User: The target is an SMI1/KNR4 family protein, or possibly one domain of it.

Target sequence: MTSTDGREFPAALAAALVVPFDYDDGDGVDFEPFRAFLAAEDTTDWFRAWTGNPQLTGDAFRVFGQNGAGGYAAFWLVRPGRPLADQPVVVLGSEGETGVVARSLGDLLWLLAGGFGPWEAATDSEPDWTPRPNEAFAAVARKFAPGQELSASEVIAQAAREFPDVDDTIMGTSSGNAEGPAPGTKHGAGPSLLGGCQGRRTTAGECSRPAGPSGPA

Starting minibinder: MRYRIFFRRNGEVEEVNAAALLGSNVLTPEEAVEALIELHRETGRNIRLAEVAAAYEAGESAEDALSTFREGNLRAARRGRPSLIFIEEV

Predicted starting complex, target first:
């Protein structure tokens, strides 16, 4: 019995997620952990709504918390046959942001020890935000990942280098074709409401070209 | 009740050009929902827009769908993560 029964946190993750995440009026970390991985049905429902693709399931993801805007942090089960602790951690923004922030659970623990939450790792920080190393997370990381110590910046950099294609993989290989919206849109032909480059940003910060049938204005 | 729709891009707030589709940037509830549904089609991967589209398709009133959307905008803003797409009442 394996992935479908894995809705309880592994011990290392459970130990980390009972440590308080202090938002501190924007000076800290914006993360609200769940008590267990999000239920499989709820994960699938969220992914179908988020992508607009009813063929997609959420089975490749183990969601363990959210930010204040309602985005999810999850283990992404992209390495076939490997245990959950060896899978990367991804952020899935409520408004389409994606990024891989840690290559493994051990790397996640050292990221947290360095004072980064998943969103602080995935996005450029405000100029006056600085990480606050956190001894409670460091104690967890030393206990469960003693041979894996990296600085938070190295954790982030290695994750981005190893997984540059997270957006393409989520939209293309796990769910089939995500080309364009379904037929039967009710509007007449008209200009884009946003204009210009529509931001499908990854951790690498690329501005993707429009992927759908939006056409130039 | 009327609405204006905005988006954030590269840290700047811009008004959605609803006038090109609907003739005005100051929108009735029904027009605002229609614009948000079109924005959902254009952007994808916006859970709040997906929720508006689903609620309206399920028969909820435009005002109820917008109230839920606005509450999500306000919650995100209170956590220092202002929404990339949001509405304001006029």
């Amino acid at each position: 019995m394996t992935s479908t029964d894995g809705r309880e946190f592994p011990a290392a993750l459970a130990a980390a997620l009972v440590v308080p995440f202090d938002y501190d009026d924007g000076d800290g970390v914006d993360f609200e952990p769940f008590r267990a991985f999000l239920a499989a049905e709820d994960t699938t429902d969220w992914f179908r709504a988020w992508t607009g693709n009813p063929q997609l399931t959420g089975d490749a993801f183990r969601v363990f918390g959210q930010n204040g805007a309602g985005g999810y942090a999850a283990f992404w089960l992209v390495r076939p046959g490997r245990p959950l602790a060896d899978q990367p951690v991804v952020v899935l923004g409520s408004e389409g942001e994606t990024g891989v922030v840690a290559r493994s659970l051990g790397d996640l623990l050292w990221l947290l020890a360095g004072g980064f939450g998943p969103w602080e790792a995935a996005t450029d920080s405000e100029p006056d935000w600085t990480p606050r190393p956190n001894e409670a997370f460091a104690a967890v990381a030393r206990k469960f990942a003693p041979g894996q110590e990296l600085s938070a910046s190295e954790v982030i950099a290695q994750a981005a280098r190893e997984f540059p294609d997270v957006d393409d993989t989520i939209m293309g290989t796990s769910s089939g074709n995500a080309e364009g919206p379904a037929p039967g849109t009710k509007h007449g032909a008209g200009p884009s409401l946003l204009g210009g480059c529509q931001g499908r940003r990854t951790t690498a910060g690329e501005c993707s070209r429009p992927a759908g049938p939006s056409g130039p204005a | 009740m009327r609405y204006r729709i905005f988006f954030r891009r590269n840290g700047e707030v811009e008004e959605v050009n609803a006038a090109a589709l609907l003739g005005s940037n100051v929108l009735t509830p029904e027009e605002a929902v229609e614009a948000l549904i079109e924005l959902h089609r254009e952007t994808g991967r916006n859970i709040r827009l997906a929720e508006v589209a689903a609620a309206y398709e399920a028969g909820e009133s435009a005002e109820d769908a917008l109230s839920t959307f606005r509450e999500g905008n306000l919650r995100a803003a209170r956590r220092g993560r202002p929404s990339l797409i949001f509405i304001e009442e006029v």

Reply: All structures and changes in binding discussed here are computed predictions, with no measurement to confirm them.

User: The first trial is A20L+R81E. Binder A20 rests against target P191, while binder R81 forms salt bridges with target D30 and E120 and lies against W119. What happens?

Reply: The calculation favors the pair over the start, making it the current lead. L20 only grazes target P191 and S192. E81 hydrogen-bonds to target N67 and packs against A69, despite the like charge of E97 nearby. That new footing may outweigh the lost salt bridges, but neither substitution is tested alone.

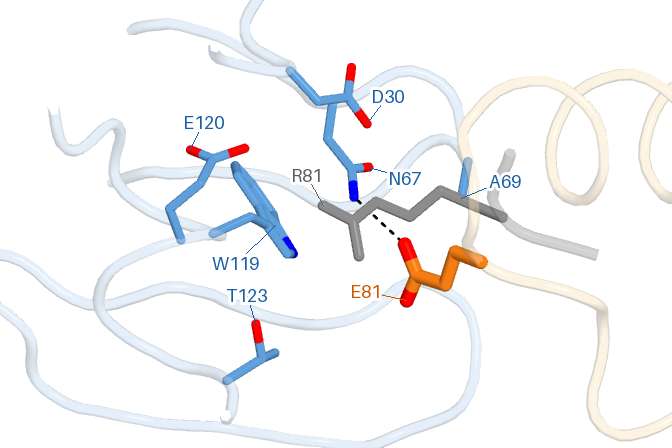
R81E with target D30, N67, A69, W119 and E120, with the old side chain gray, the new one orange and target residues blue. Dashes in these pictures mark polar contacts in a single prediction; the discussion ignores those that don't recur across predictions.

User: What about H40R? This helix 2 histidine only brushes target A49 and G52.

Reply: It scores above the current lead and is carried forward. R40 hydrogen-bonds to the backbone of target A49, and as the binder shifts, its R45 gains packing against target T51. Arginine's length probably lets it reach a backbone oxygen that histidine cannot.

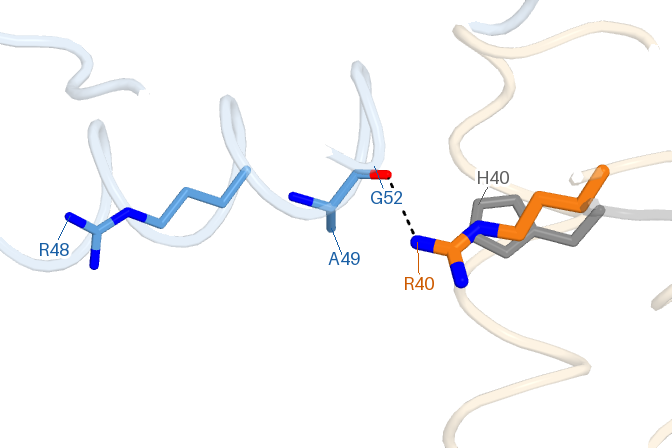
H40R beside target R48, A49 and G52.

User: And V13L, in strand 2, where the valine has no lasting contact with the target?

Reply: The predicted effect is negative. Leucine finds no stable contact either, so the contacts don't explain the result, although the binder repositions.

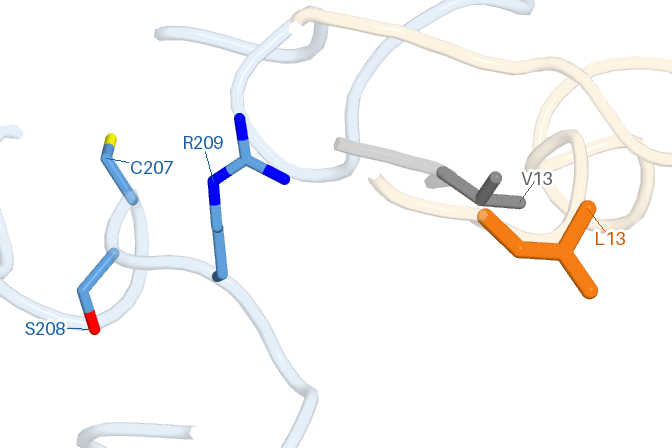
V13L with target C207, S208 and R209.

User: Next is R48N, in helix 3. Binder R48 hydrogen-bonds to target S94 and the A69 backbone, and both packs and forms a salt bridge with E95.

Reply: This is expected to be a weaker binder than the current lead. The pose moves, and N48 hardly reaches those three residues. Asparagine is short and neutral, so it probably cannot replace arginine's reach or its pairing with target E95.

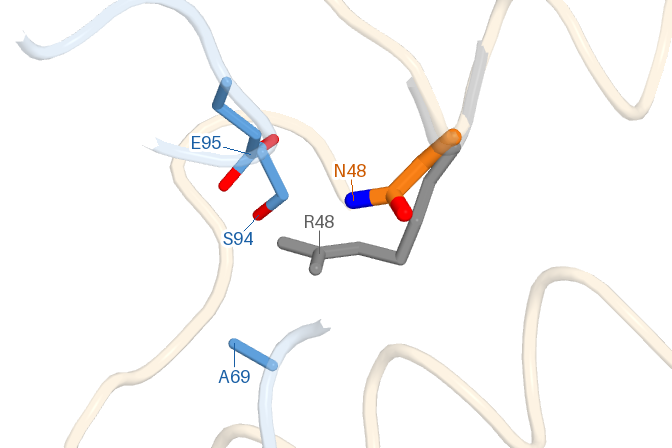
R48N facing target A69, S94 and E95.

User: How does F7M+R8Q fare? In strand 1, F7 leans on target L194, and R8 has no consistent partner.

Reply: It scores below the current lead. M7 still packs against target L194 and Q8 stays unengaged, but the binder shifts, losing hydrogen bonds from its R9 and N17 to the backbone of target L194 and L193. A looser hold on that loop may be the cost, from either substitution.

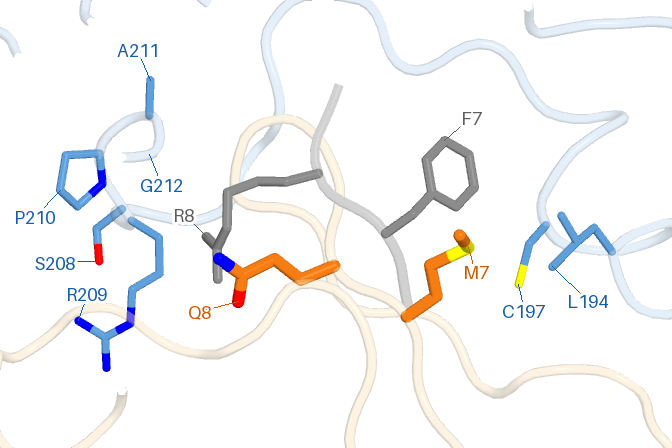
F7M+R8Q with target L194, C197 and S208 through G212.

User: Take E15S+L84M. Binder E15 holds nothing on the target, while L84 packs against target E95 and hydrogen-bonds to it through the backbone.

Reply: The calculation disfavors them. M84 keeps both contacts, and S15 adds none. In the altered pose, however, binder R9 loses its bond to target L194, and binder E42 loses part of its hold on S192 and L193. These indirect losses could account for the result.

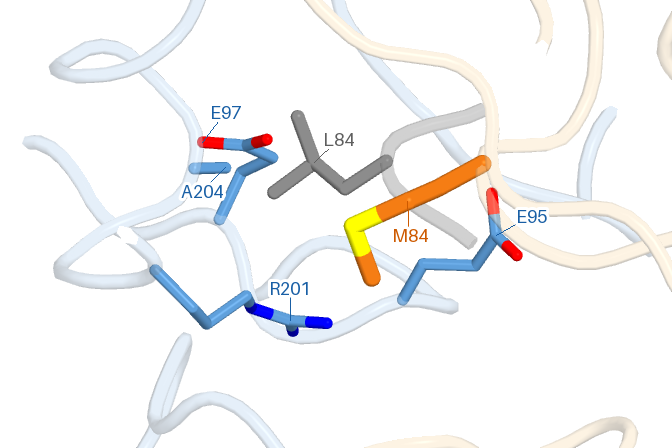
L84M with target E95, E97, R201 and A204.

User: What of E14S+E88F? Neither of these strand glutamates touches the target reliably.

Reply: The current lead scores above this variant. S14 remains unengaged and F88 merely skims target P216. The binder moves, and its E42 trades packing on target L193 for L194. The contacts offer no clear cause.

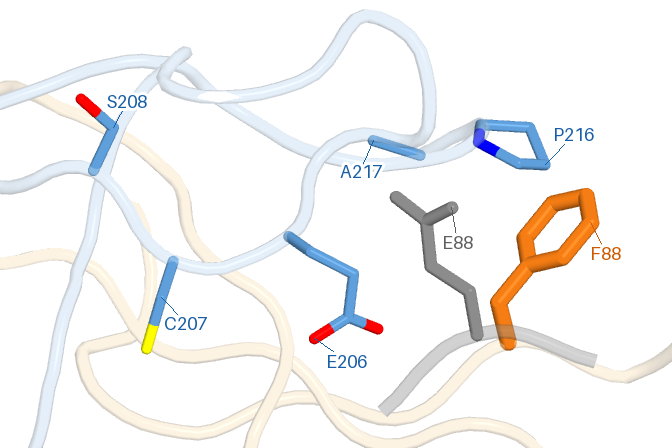
E88F with target E206, C207, S208, P216 and A217.

User: And R8H alone, replacing that unpartnered arginine in strand 1?

Reply: A weaker binder is predicted. H8 packs against target P213, but the pose changes and binder N46 loses a backbone hydrogen bond to target W50. The new contact near the target's tail apparently buys too little.

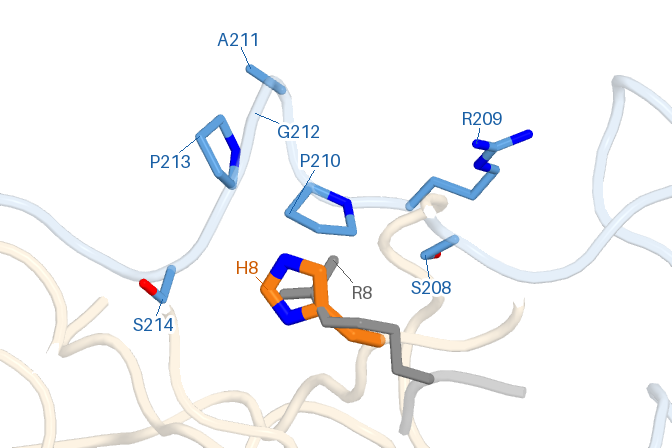
R8H alongside target S208 through S214.

User: Now F6I+R79F. Binder F6 has no regular contact. R79, in helix 4, packs against target Y23, D30 and G68, forms a salt bridge with D30, and bonds to Y23 through its backbone.

Reply: The predicted effect is roughly neutral, and the current lead stays. I6 makes no lasting contact. F79 keeps the packing and the backbone bond without the salt bridge, while binder N17 and N46 each lose a backbone bond as the pose shifts. Bulk may matter more than charge at 79, though F6I clouds that reading.

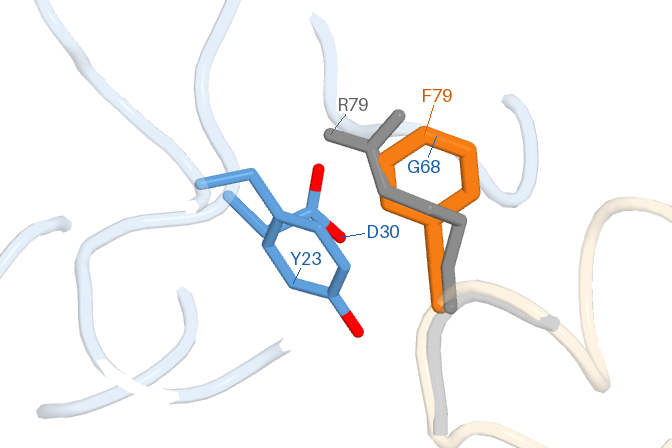
R79F with target Y23, D30 and G68, the old binder overlaid on the new pose.

User: What does E42K do? This helix 2 glutamate hydrogen-bonds to target S192 and the backbone of L193 and L194, and packs against S192 and L193.

Reply: The calculation strongly disfavors it. K42 makes only glancing contact with target S192, L193 and G195, and binder F7, R9 and N17 lose contacts with the same loop as the pose moves. A carboxylate can accept hydrogen bonds from backbone NH groups and lysine's amine cannot, so E42 probably anchors the loop.

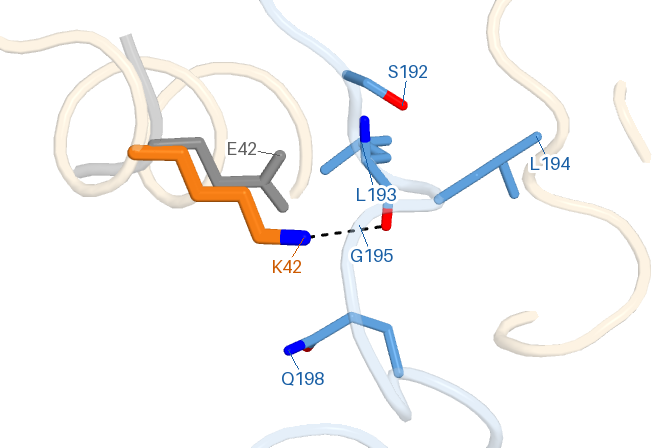
E42K with target S192 through G195 and Q198, the old binder overlaid on the new pose.

User: Consider R48W, replacing the binder arginine that links target A69, S94 and E95.

Reply: It scores far below the current lead. W48 still hydrogen-bonds to target S94 and the A69 backbone and packs on both, but has no hold on E95. The binder shifts, its A76 leaving target A69 and its R79 no longer packing on D30. Both replacements at 48 lose the E95 salt bridge, suggesting that the charge matters, and the rigid ring may also crowd the site.

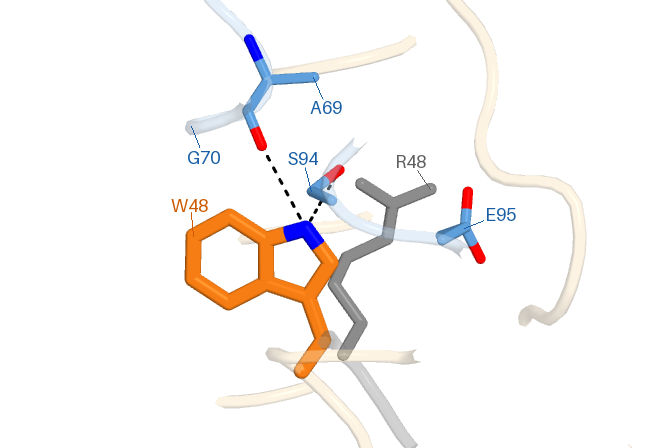
R48W among target A69, G70, S94 and E95.

User: How about R41Q+R78M? Binder R41 has no steady partner, and R78 bonds to target Y23 through its backbone.

Reply: The predicted effect is positive, and this becomes the current lead. The pose adjusts, with Q41 just brushing target K186 and M78 just brushing Y23. Such faint contacts explain little. Removing a positive charge near K186 might help, but the two substitutions cannot be separated.

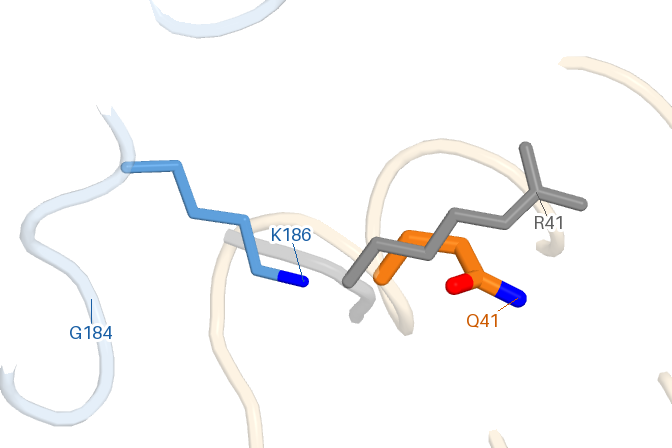
R41Q near target G184 and K186.

User: What does E42K do in this new background? E42 still bonds to target S192, L193 and L194.

Reply: It is expected to be a much weaker binder here too. K42 bonds to the backbone of target S192 and L193, and the loop sits differently: binder L39 and T43 meet target P191, and binder L21 meets L194. Binder F7 and R9 again lose L194, and L20 loses P191. The new contacts seem a poor exchange for glutamate's arrangement.

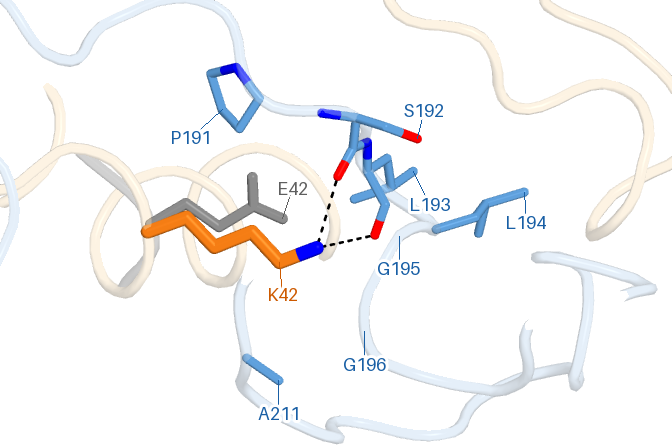
E42K with target P191 through G196 and A211, the old binder overlaid on the new pose.

User: Next comes R45F+P82L, both in loops. Binder R45 packs against target W50, T51 and G96, hydrogen-bonds to the G96 backbone, and forms a salt bridge with D167. P82 hardly meets target E95.

Reply: The predicted effect is strongly negative. F45 settles against target W46, A49, W50 and S94, the patch that binder I47 occupies in the current lead, and the L82 backbone bonds to target Q66. Binder R40 loses target A49, binder N46 loses E95, and helix 4 finds new partners. Losing arginine's polar anchoring may let the interface slip out of register, though P82L could contribute.

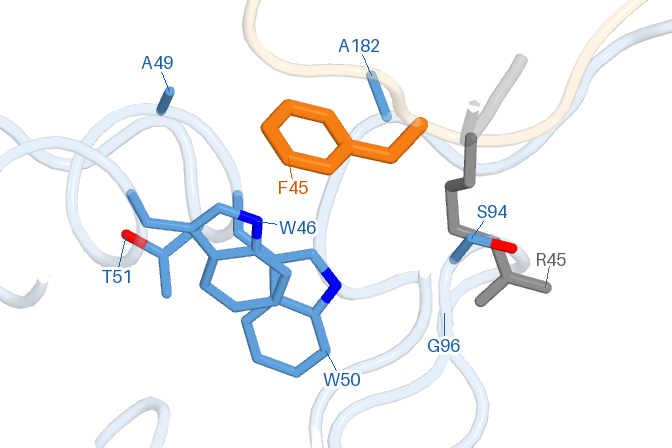
R45F with target W46, A49, W50, T51, S94, G96 and A182.

User: And E81D? Binder E81 hydrogen-bonds to target N67 and packs against A69, close to the like-charged D30.

Reply: This variant scores well below the current lead. D81 keeps the A69 packing but loses the N67 bond, and the pose shifts. With the charge unchanged, the likely issue is reach, since aspartate is one methylene shorter.

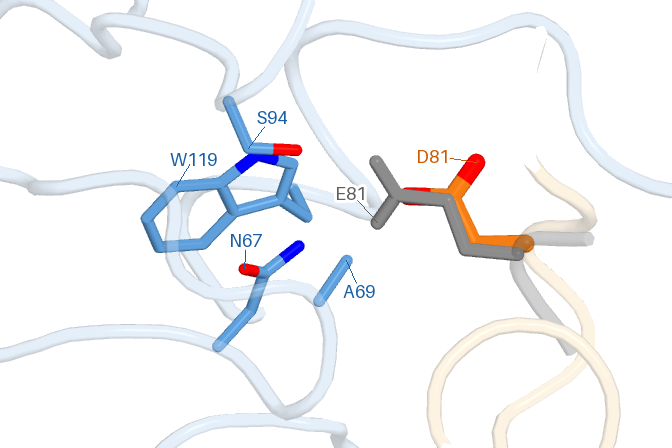
E81D with target N67, A69, S94 and W119.

User: What about M78R+R79D? Binder M78 grazes target Y23. R79 packs against target Y23, D30 and G68, bonds to Y23 through its backbone, and now forms salt bridges with both D30 and E32.

Reply: The pair is heavily disfavored by the calculation. The restored R78 only grazes Y23, and D79 retains just the backbone bond. Binder R45 gains target M171, but binder R48 loses its bond to S94 and binder E81 leaves A69. A short acid probably suits this acidic patch poorly, although M78R also undoes part of an earlier favored pair.

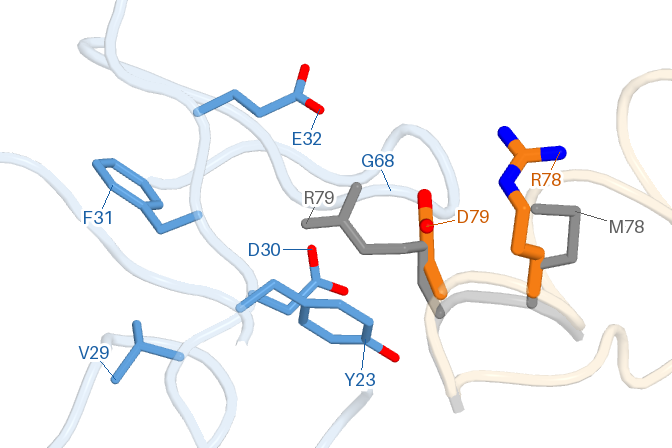
M78R+R79D with target Y23, V29 through E32 and G68.

User: And N46H+R79D? Binder N46 hydrogen-bonds to and packs against target E95, and R79 has those same contacts around target Y23, D30 and E32.

Reply: A far weaker binder is predicted. H46 keeps both E95 contacts and adds a backbone bond to target W50. D79 holds the Y23 bond and G68 packing but loses the rest, and binder E81 again leaves target A69 as the pose moves. R79D is common to two large drops, making it the likelier cause, though it is never tested alone.

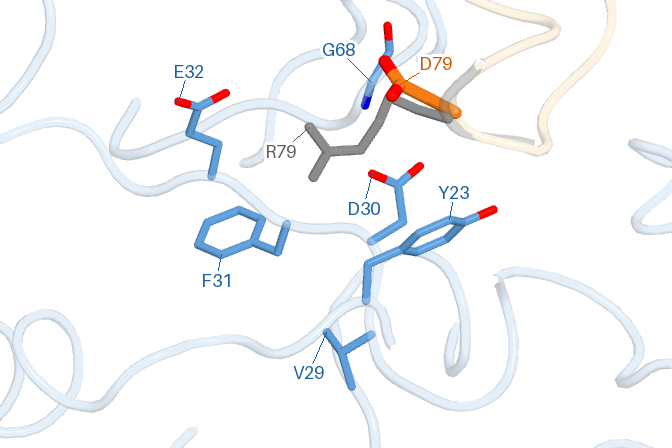
R79D facing target Y23, V29 through E32 and G68.

User: Which design comes out best overall?

Reply: The one carrying A20L+H40R+R41Q+R78M+R81E. It scores far above the starting design, and its interface is predicted with confidence.

Final sequence: MRYRIFFRRNGEVEEVNAALLLGSNVLTPEEAVEALIELRQETGRNIRLAEVAAAYEAGESAEDALSTFREGNLRAAMRGEPSLIFIEEV

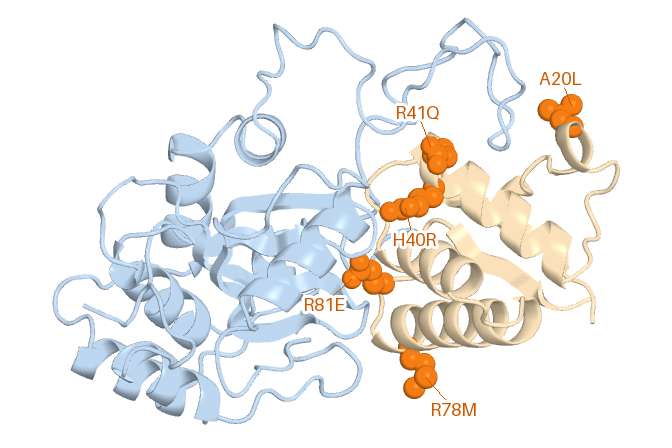
The whole final complex, with the target pale blue, the binder pale orange and side chains that differ from the start as orange spheres.

User: So what does this target want from a binder?

Reply: The predictions favor a hold on three regions. At the target's P191 to L194 loop, they favor glutamate at binder 42 to accept hydrogen bonds, backbone bonding by binder R9 and N17, and hydrophobic packing from binder F7, V16, L20, L21 and L39.

In the middle, binder I47 supplies a hydrophobic side chain for target W46, A49 and W50, while binder N46, L84 and I85 bond to target E95. Long, positive side chains are favored around them: binder R40 reaching the target's A49 backbone, R45 pairing with target D167, and R48 with target E95.

Near target Y23, D30 and E32, the predictions favor a large side chain at binder 79, with arginine retained and phenylalanine apparently tolerated. At binder 81, glutamate's reach to target N67 is preferred to aspartate's.

They argue against lysine at binder 42, asparagine or tryptophan at 48, aspartate at 81 and, on evidence from paired substitutions, aspartate at 79 or phenylalanine at 45. Binder strand positions with no target contact also call for care, since no trial changing them is favored by the calculation.